The target is endothelial differentiation-related factor 1, a small transcriptional coactivator, and the binder is an 80-residue helical minibinder.

Target sequence: MGAAGQNKQHSITKNTAKLDRETEELHHDRVTLEVGKVIQRGRQSKGLTQKDLATKINEKPQVIADYESGRAIPNNQVLGKIERAIGLKLRGKDIGKPIEKGPKAK

Starting binder sequence: SNLAEYRVEFIINSILDMYQESKGKKKRRAKRLIELAYRLIGKKITERQFDRIYKIFRNENPSEKDLDKLERLIKKLERQ

The site is a largely polar, helical surface running from Leu33 to Arg71 of the target. The starting binder, the first parent sequence, meets it mainly through helices 1 and 3. All structures and binding changes here are computed predictions, not measurements.

## Mutant 1

N2L+Y54V gives a predicted loss. Binder Asn2, in a loop, only grazes target Lys37, whereas Tyr54 in helix 3 lies against target Ala65, Asp66, Ser69 and Arg71 and hydrogen-bonds to Asp66. Valine lacks both ring and hydroxyl, making Y54V the likelier cause, but the mutant cannot be placed reliably.

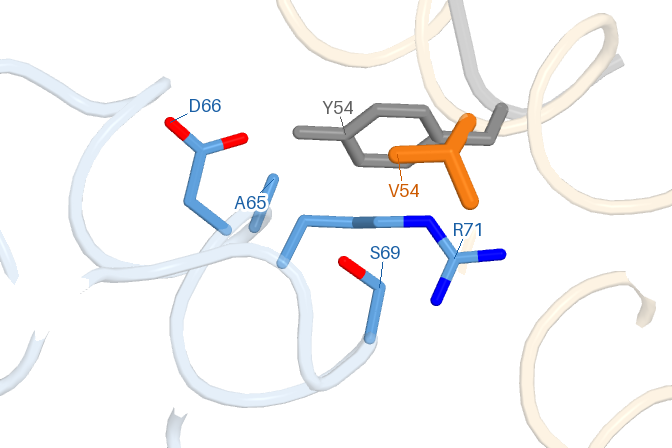
Y54V is shown with the old side chain gray, the new one orange, and target Ala65, Asp66, Ser69 and Arg71 blue. The close-ups each come from a single predicted structure, whose polar contacts are dashed; the discussion ignores those that don't recur across predictions.

## Mutant 2

D51S+Y54D+E60M also brings a predicted loss. In the parent, binder Asp51 forms a salt bridge with target Arg71, and the binder's loop residue Glu60 touches target Pro61. The new pose is uncertain, though serine removes a complementary charge and binder Asp54 could repel target Asp66.

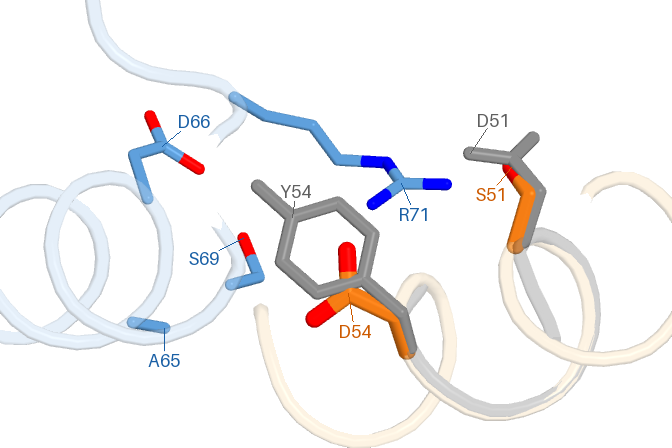
Y54D and D51S are laid onto the parent's pose beside target Asp66, Ser69 and Arg71.

## Mutant 3

For D51E+R58Y, the prediction is a loss. Binder Arg58, in helix 3, rests against target Gln62 and pairs with target Asp66. Tyrosine cannot make that salt bridge, and the longer binder Glu51 may fit target Arg71 less well. With no dependable pose, both explanations remain open.

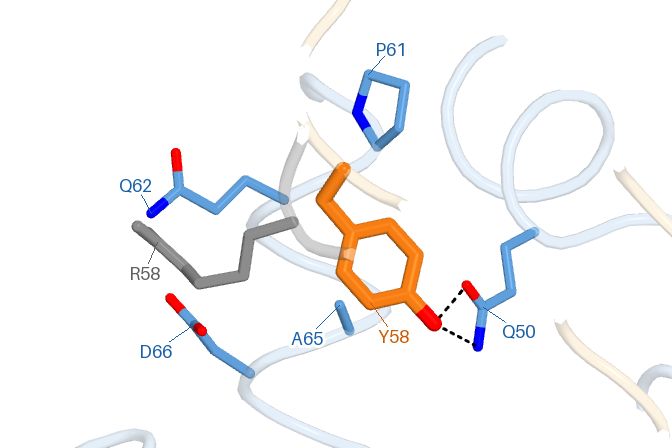
R58Y appears with target Pro61, Gln62, Ala65 and Asp66.

## Mutant 4

N2T+F50L+E60M comes out as a predicted loss. Binder Phe50, in helix 3, contacts target Ser69 and Arg71, and leucine may be a poor replacement for its flat ring. Both loop substitutions could also contribute, and the mutant's contacts are unresolved.

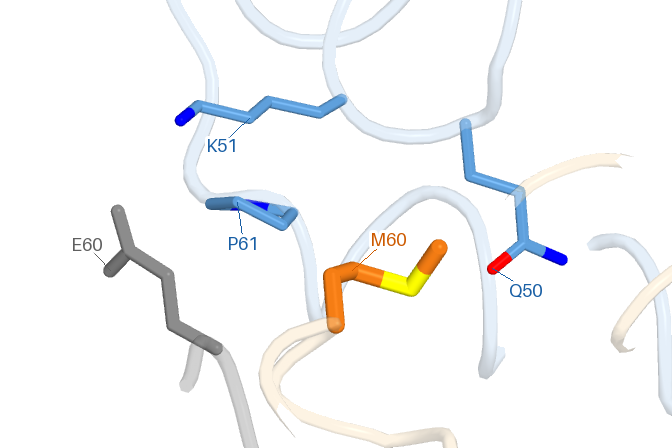
E60M is drawn with target Gln50, Lys51 and Pro61.

## Mutant 5

With L3I+R58V, a loss is predicted. Binder Leu3, in helix 1, only brushes target Leu33, so removing the binder Arg58 salt bridge to target Asp66 seems the more serious change. No trustworthy pose emerges to confirm this.

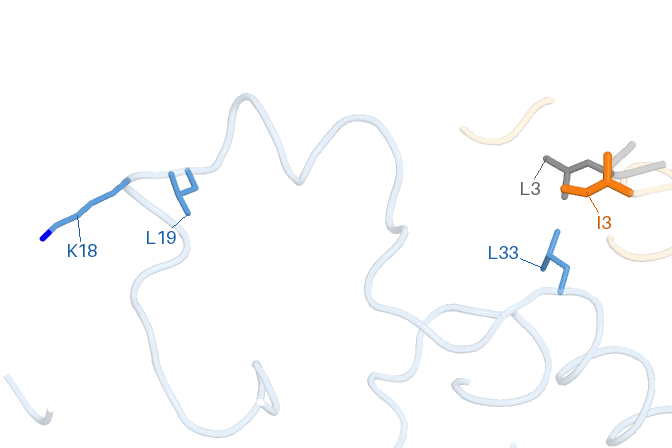
L3I is shown near target Lys18, Leu19 and Leu33.

## Mutant 6

E9P alone produces a predicted loss. Binder Glu9 pairs with target Arg41 in the parent, while the mutant's placement is unclear. Proline removes the charge and tends to disrupt helices, so the cost may lie in the salt bridge, the shape of helix 1, or both.

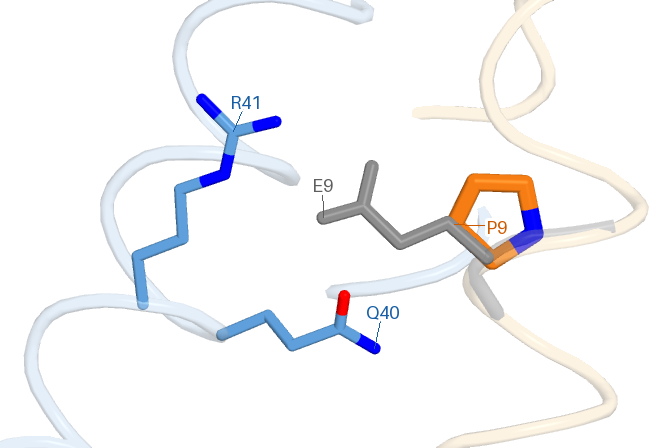
E9P is overlaid on the parent's pose by target Gln40 and Arg41.

## Mutant 7

E21K+Y54M+R58K leads to a predicted loss. Binder Glu21, in helix 1, hydrogen-bonds to target Thr49 and pairs with target Lys51, which a lysine could repel. On helix 3, methionine lacks the tyrosine hydroxyl that meets target Asp66, while lysine keeps only arginine's charge, not its shape. The pose is unreliable and these effects cannot be separated.

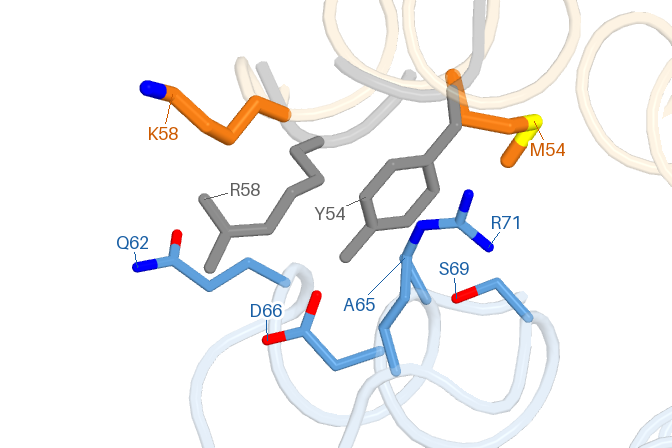
Y54M and R58K are placed on the parent's pose with target Gln62, Asp66, Ser69 and Arg71.

## Mutant 8

S14T+E21N+F57L yields a large predicted gain and becomes the parent sequence. Binder Thr14, in helix 1, hydrogen-bonds to target Gln50, which serine scarcely reaches. Binder Asn21 keeps the hydrogen bond to target Thr49, shedding both the salt bridge to target Lys51 and the like-charge approach to target Asp52.

Binder position 57 has no steady target contact before or after, and binder Phe10 picks up target Ala65. The new hydrogen bond plausibly helps, but no substitution is isolated.

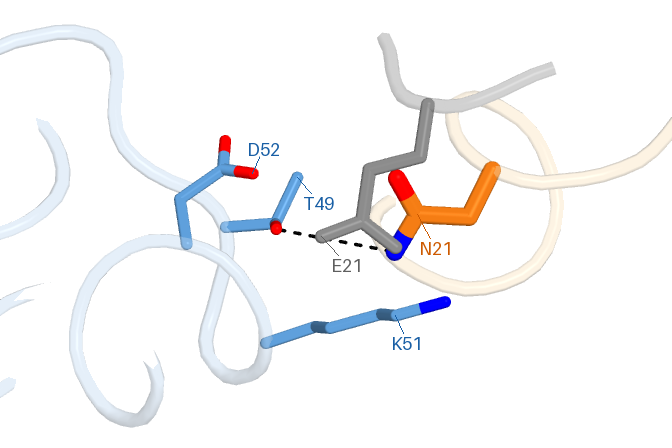
E21N appears beside target Thr49, Lys51 and Asp52.

## Mutant 9

N21E+I53F gives another large predicted gain, and both substitutions are carried forward. The restored binder Glu21 hydrogen-bonds to target Thr49 and touches Lys51, again close to the negative Asp52. Binder Tyr6 gains contact with target Gly36, while binder Phe10 leaves target Ala65.

Neither isoleucine nor phenylalanine at binder position 53 steadily touches the target. The larger ring might settle helix 3 within the binder, but the contacts do not explain a gain this size.

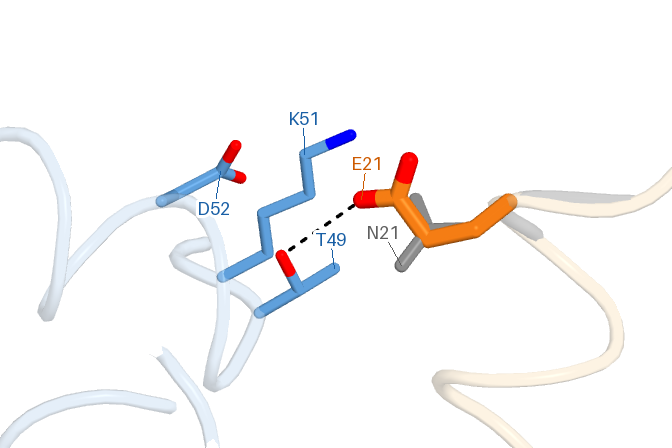
N21E is shown with target Thr49, Lys51 and Asp52, the old binder laid onto the new pose.

## Mutant 10

E21N+D51P+Y54L causes a large predicted loss. Binder Asn21 already appears in an earlier parent, so suspicion falls on helix 3, although the pose is unresolved. Proline may distort the helix and cannot pair with target Arg71, and leucine cannot hydrogen-bond to target Asp66.

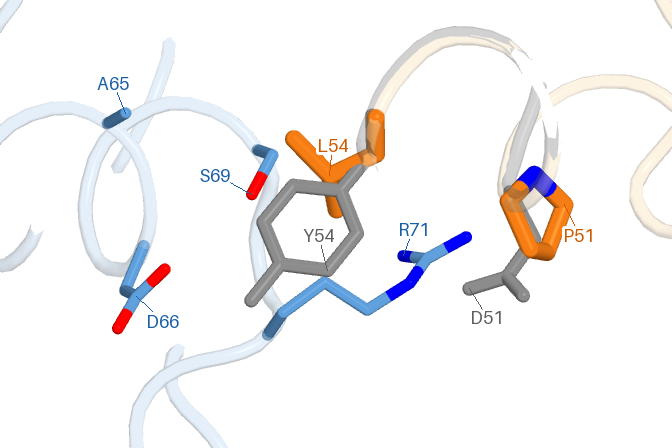
Y54L and D51P are superposed on the parent's pose near target Asp66, Ser69 and Arg71.

## Mutant 11

For Y6S+N13Y, the predicted loss is large. Binder Tyr6 nestles among target Leu33, Gly36, Lys37 and Gln40, hydrogen-bonding to the target backbone at Gly36 and Glu68. Binder Asn13 hydrogen-bonds to target Gln40 and Gln44. Serine is probably too small for the first spot and tyrosine too bulky for the second, though no reliable pose shows this.

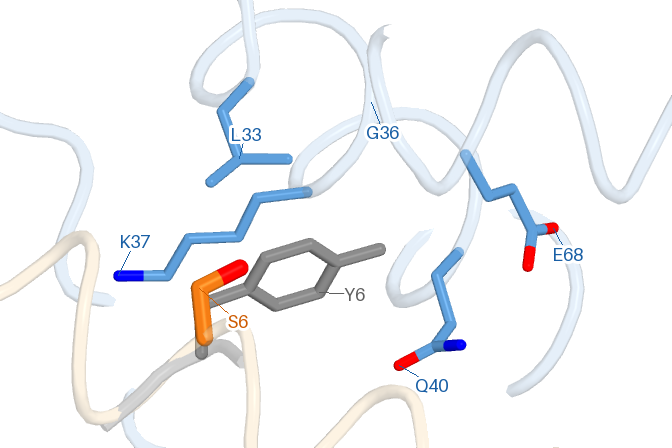
Y6S is laid onto the parent's pose among target Leu33, Gly36, Lys37, Gln40 and Glu68.

## Mutant 12

F10W+D17N results in a large predicted loss. Binder Trp10 still touches target Glu68 and Ser69. Binder Asn17 keeps the hydrogen bond to the target Gln50 backbone but lacks aspartate's salt bridge to target Arg43. The pose shifts, and binder Asn13 loses its hydrogen bond to target Gln40. Added bulk, missing charge or both could be responsible.

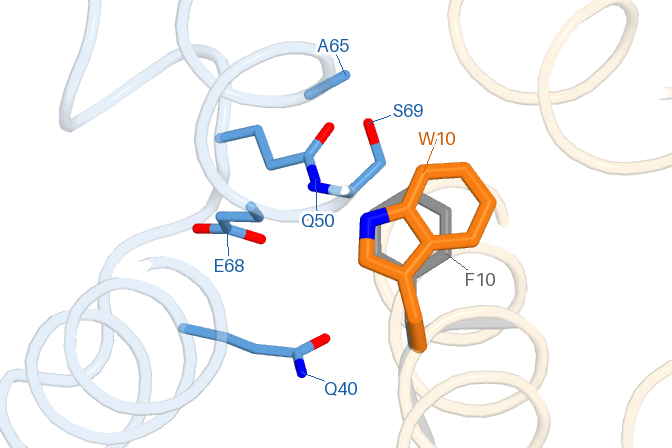
F10W is drawn with target Gln40, Ala65, Glu68 and Ser69.

## Mutant 13

With E9R+Y54M, a large loss is predicted. Binder Arg9 would face target Arg41, turning attraction into repulsion, and binder Met54 cannot donate a side-chain hydrogen bond to target Asp66. Both are inferences from the parent, since the mutant's position is uncertain.

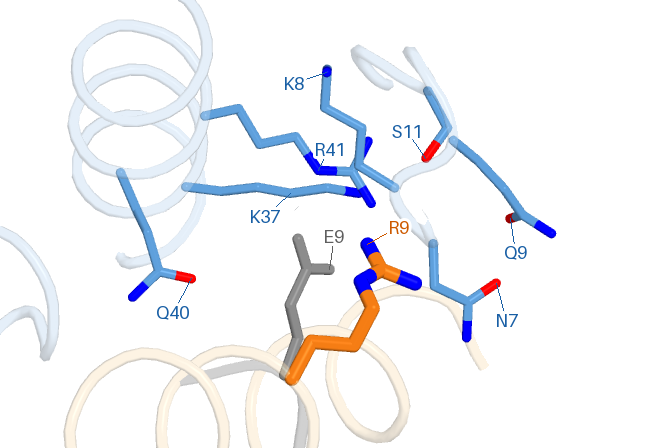
E9R is overlaid on the parent's pose near target Lys37, Gln40 and Arg41.

## Mutant 14

N13Q by itself brings a large predicted loss. Glutamine keeps the amide and adds just one methylene, yet the binder no longer finds a convincing placement. This suggests that the hydrogen bonds to target Gln40 and Gln44 depend on asparagine's exact reach.

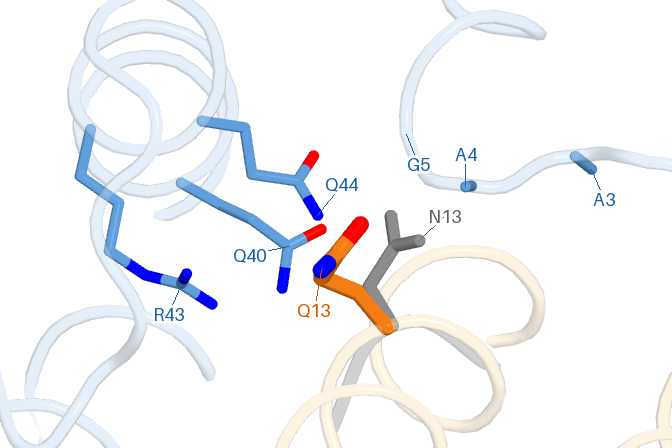
N13Q is set onto the parent's pose beside target Gln40, Arg43 and Gln44.

## Mutant 15

L16K gives a predicted gain and joins the parent sequence. Neither side chain at this helix 1 position steadily touches the target, so the contacts offer no explanation. Lysine may simply suit the local surroundings on the binder better.

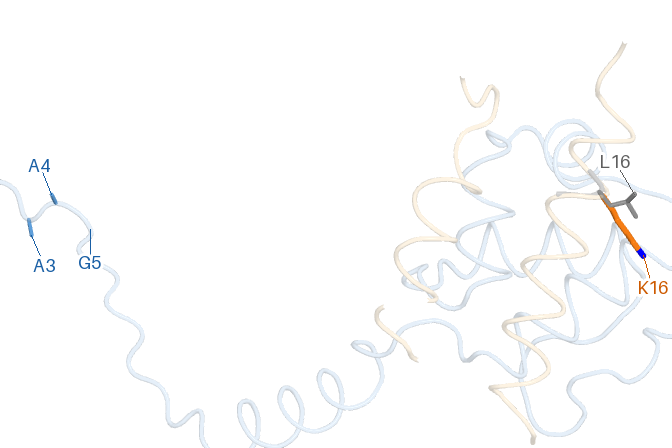
L16K appears with target Ala3, Ala4 and Gly5.

## Mutant 16

F10Y+F50L shows a large predicted loss. Binder Tyr10 stays against target Glu68 and Ser69, but binder Leu50 touches target Leu33 instead of Ser69 and Arg71. Binder Glu47 and Asp51 add contacts with target Arg71, while binder Thr14 loses its hydrogen bond to target Gln50. F50L also accompanies the loss in mutant 4, which casts suspicion on it without clearing F10Y.

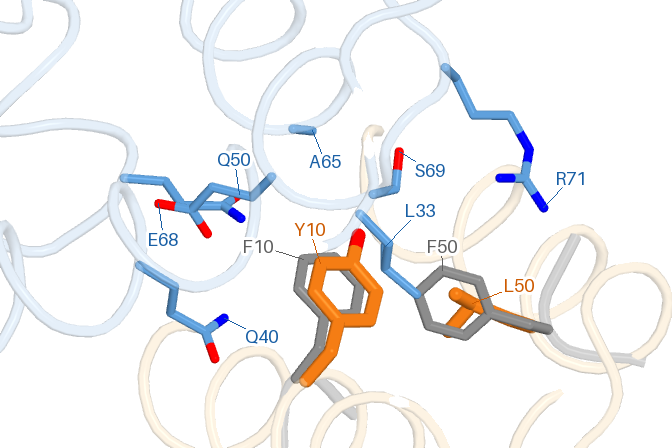
F10Y and F50L are shown with target Leu33, Glu68, Ser69 and Arg71, the old binder laid onto the new pose.

## Mutant 17

E21L leaves predicted binding about unchanged, and the parent keeps Glu21. Binder Leu21 still touches target Lys51, giving up the hydrogen bond to target Thr49 along with the unfavorable charge near target Asp52. These effects may cancel, or the position may contribute little.

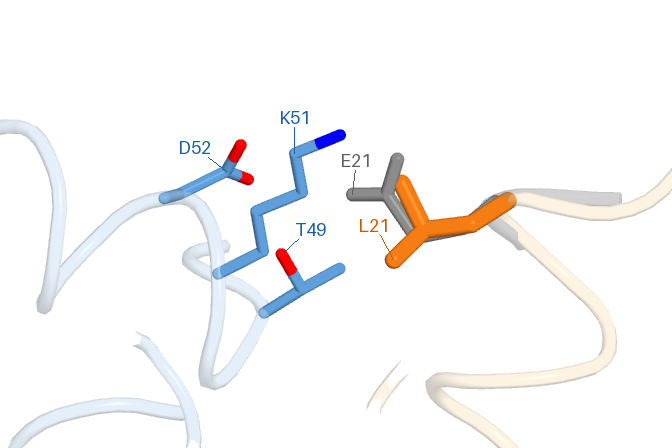
E21L is drawn beside target Thr49, Lys51 and Asp52.

## Final design

The best design carries S14T+L16K+I53F+F57L, a large predicted gain over the start, and its modelled interface is confident.

Final binder sequence: SNLAEYRVEFIINTIKDMYQESKGKKKRRAKRLIELAYRLIGKKITERQFDRFYKILRNENPSEKDLDKLERLIKKLERQ

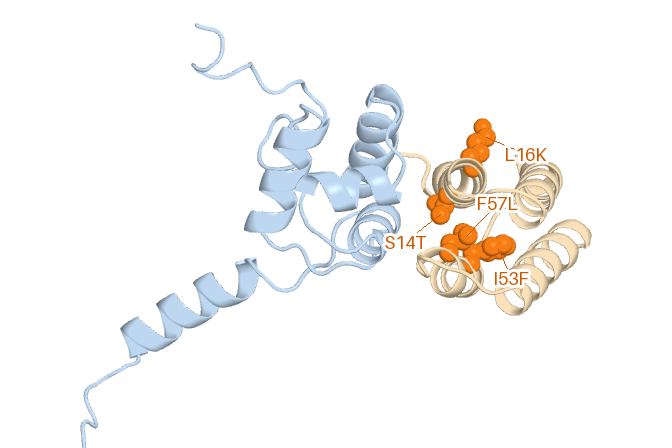
The final complex shows the target in pale blue and the binder in pale orange, with the side chains of S14T+L16K+I53F+F57L as orange spheres.

On binder helix 1, the predictions favor Tyr6 against the target around Gly36, Phe10 against target Glu68 and Ser69, and a short amide, Asn13, facing target Gln40 and Gln44. They also favor acids at binder positions 9 and 17, opposite target Arg41 and Arg43, and Thr14 within reach of target Gln50.

On binder helix 3, they favor aromatic Phe50 and Tyr54 against target Ser69 and Arg71, Asp51 paired with that arginine, and both the Tyr54 hydroxyl and Arg58 meeting target Asp66. Binder position 21 is more permissive, and binder Lys16, Phe53 and Leu57 accompany predicted gains without steady target contact.

Most of these preferences rest on combined substitutions. Within that limit, the predictions favor avoiding proline in the contacting helices, reversed or missing charges opposite the target's arginines and Asp66, replacement of the interface aromatics, and any lengthening of binder Asn13.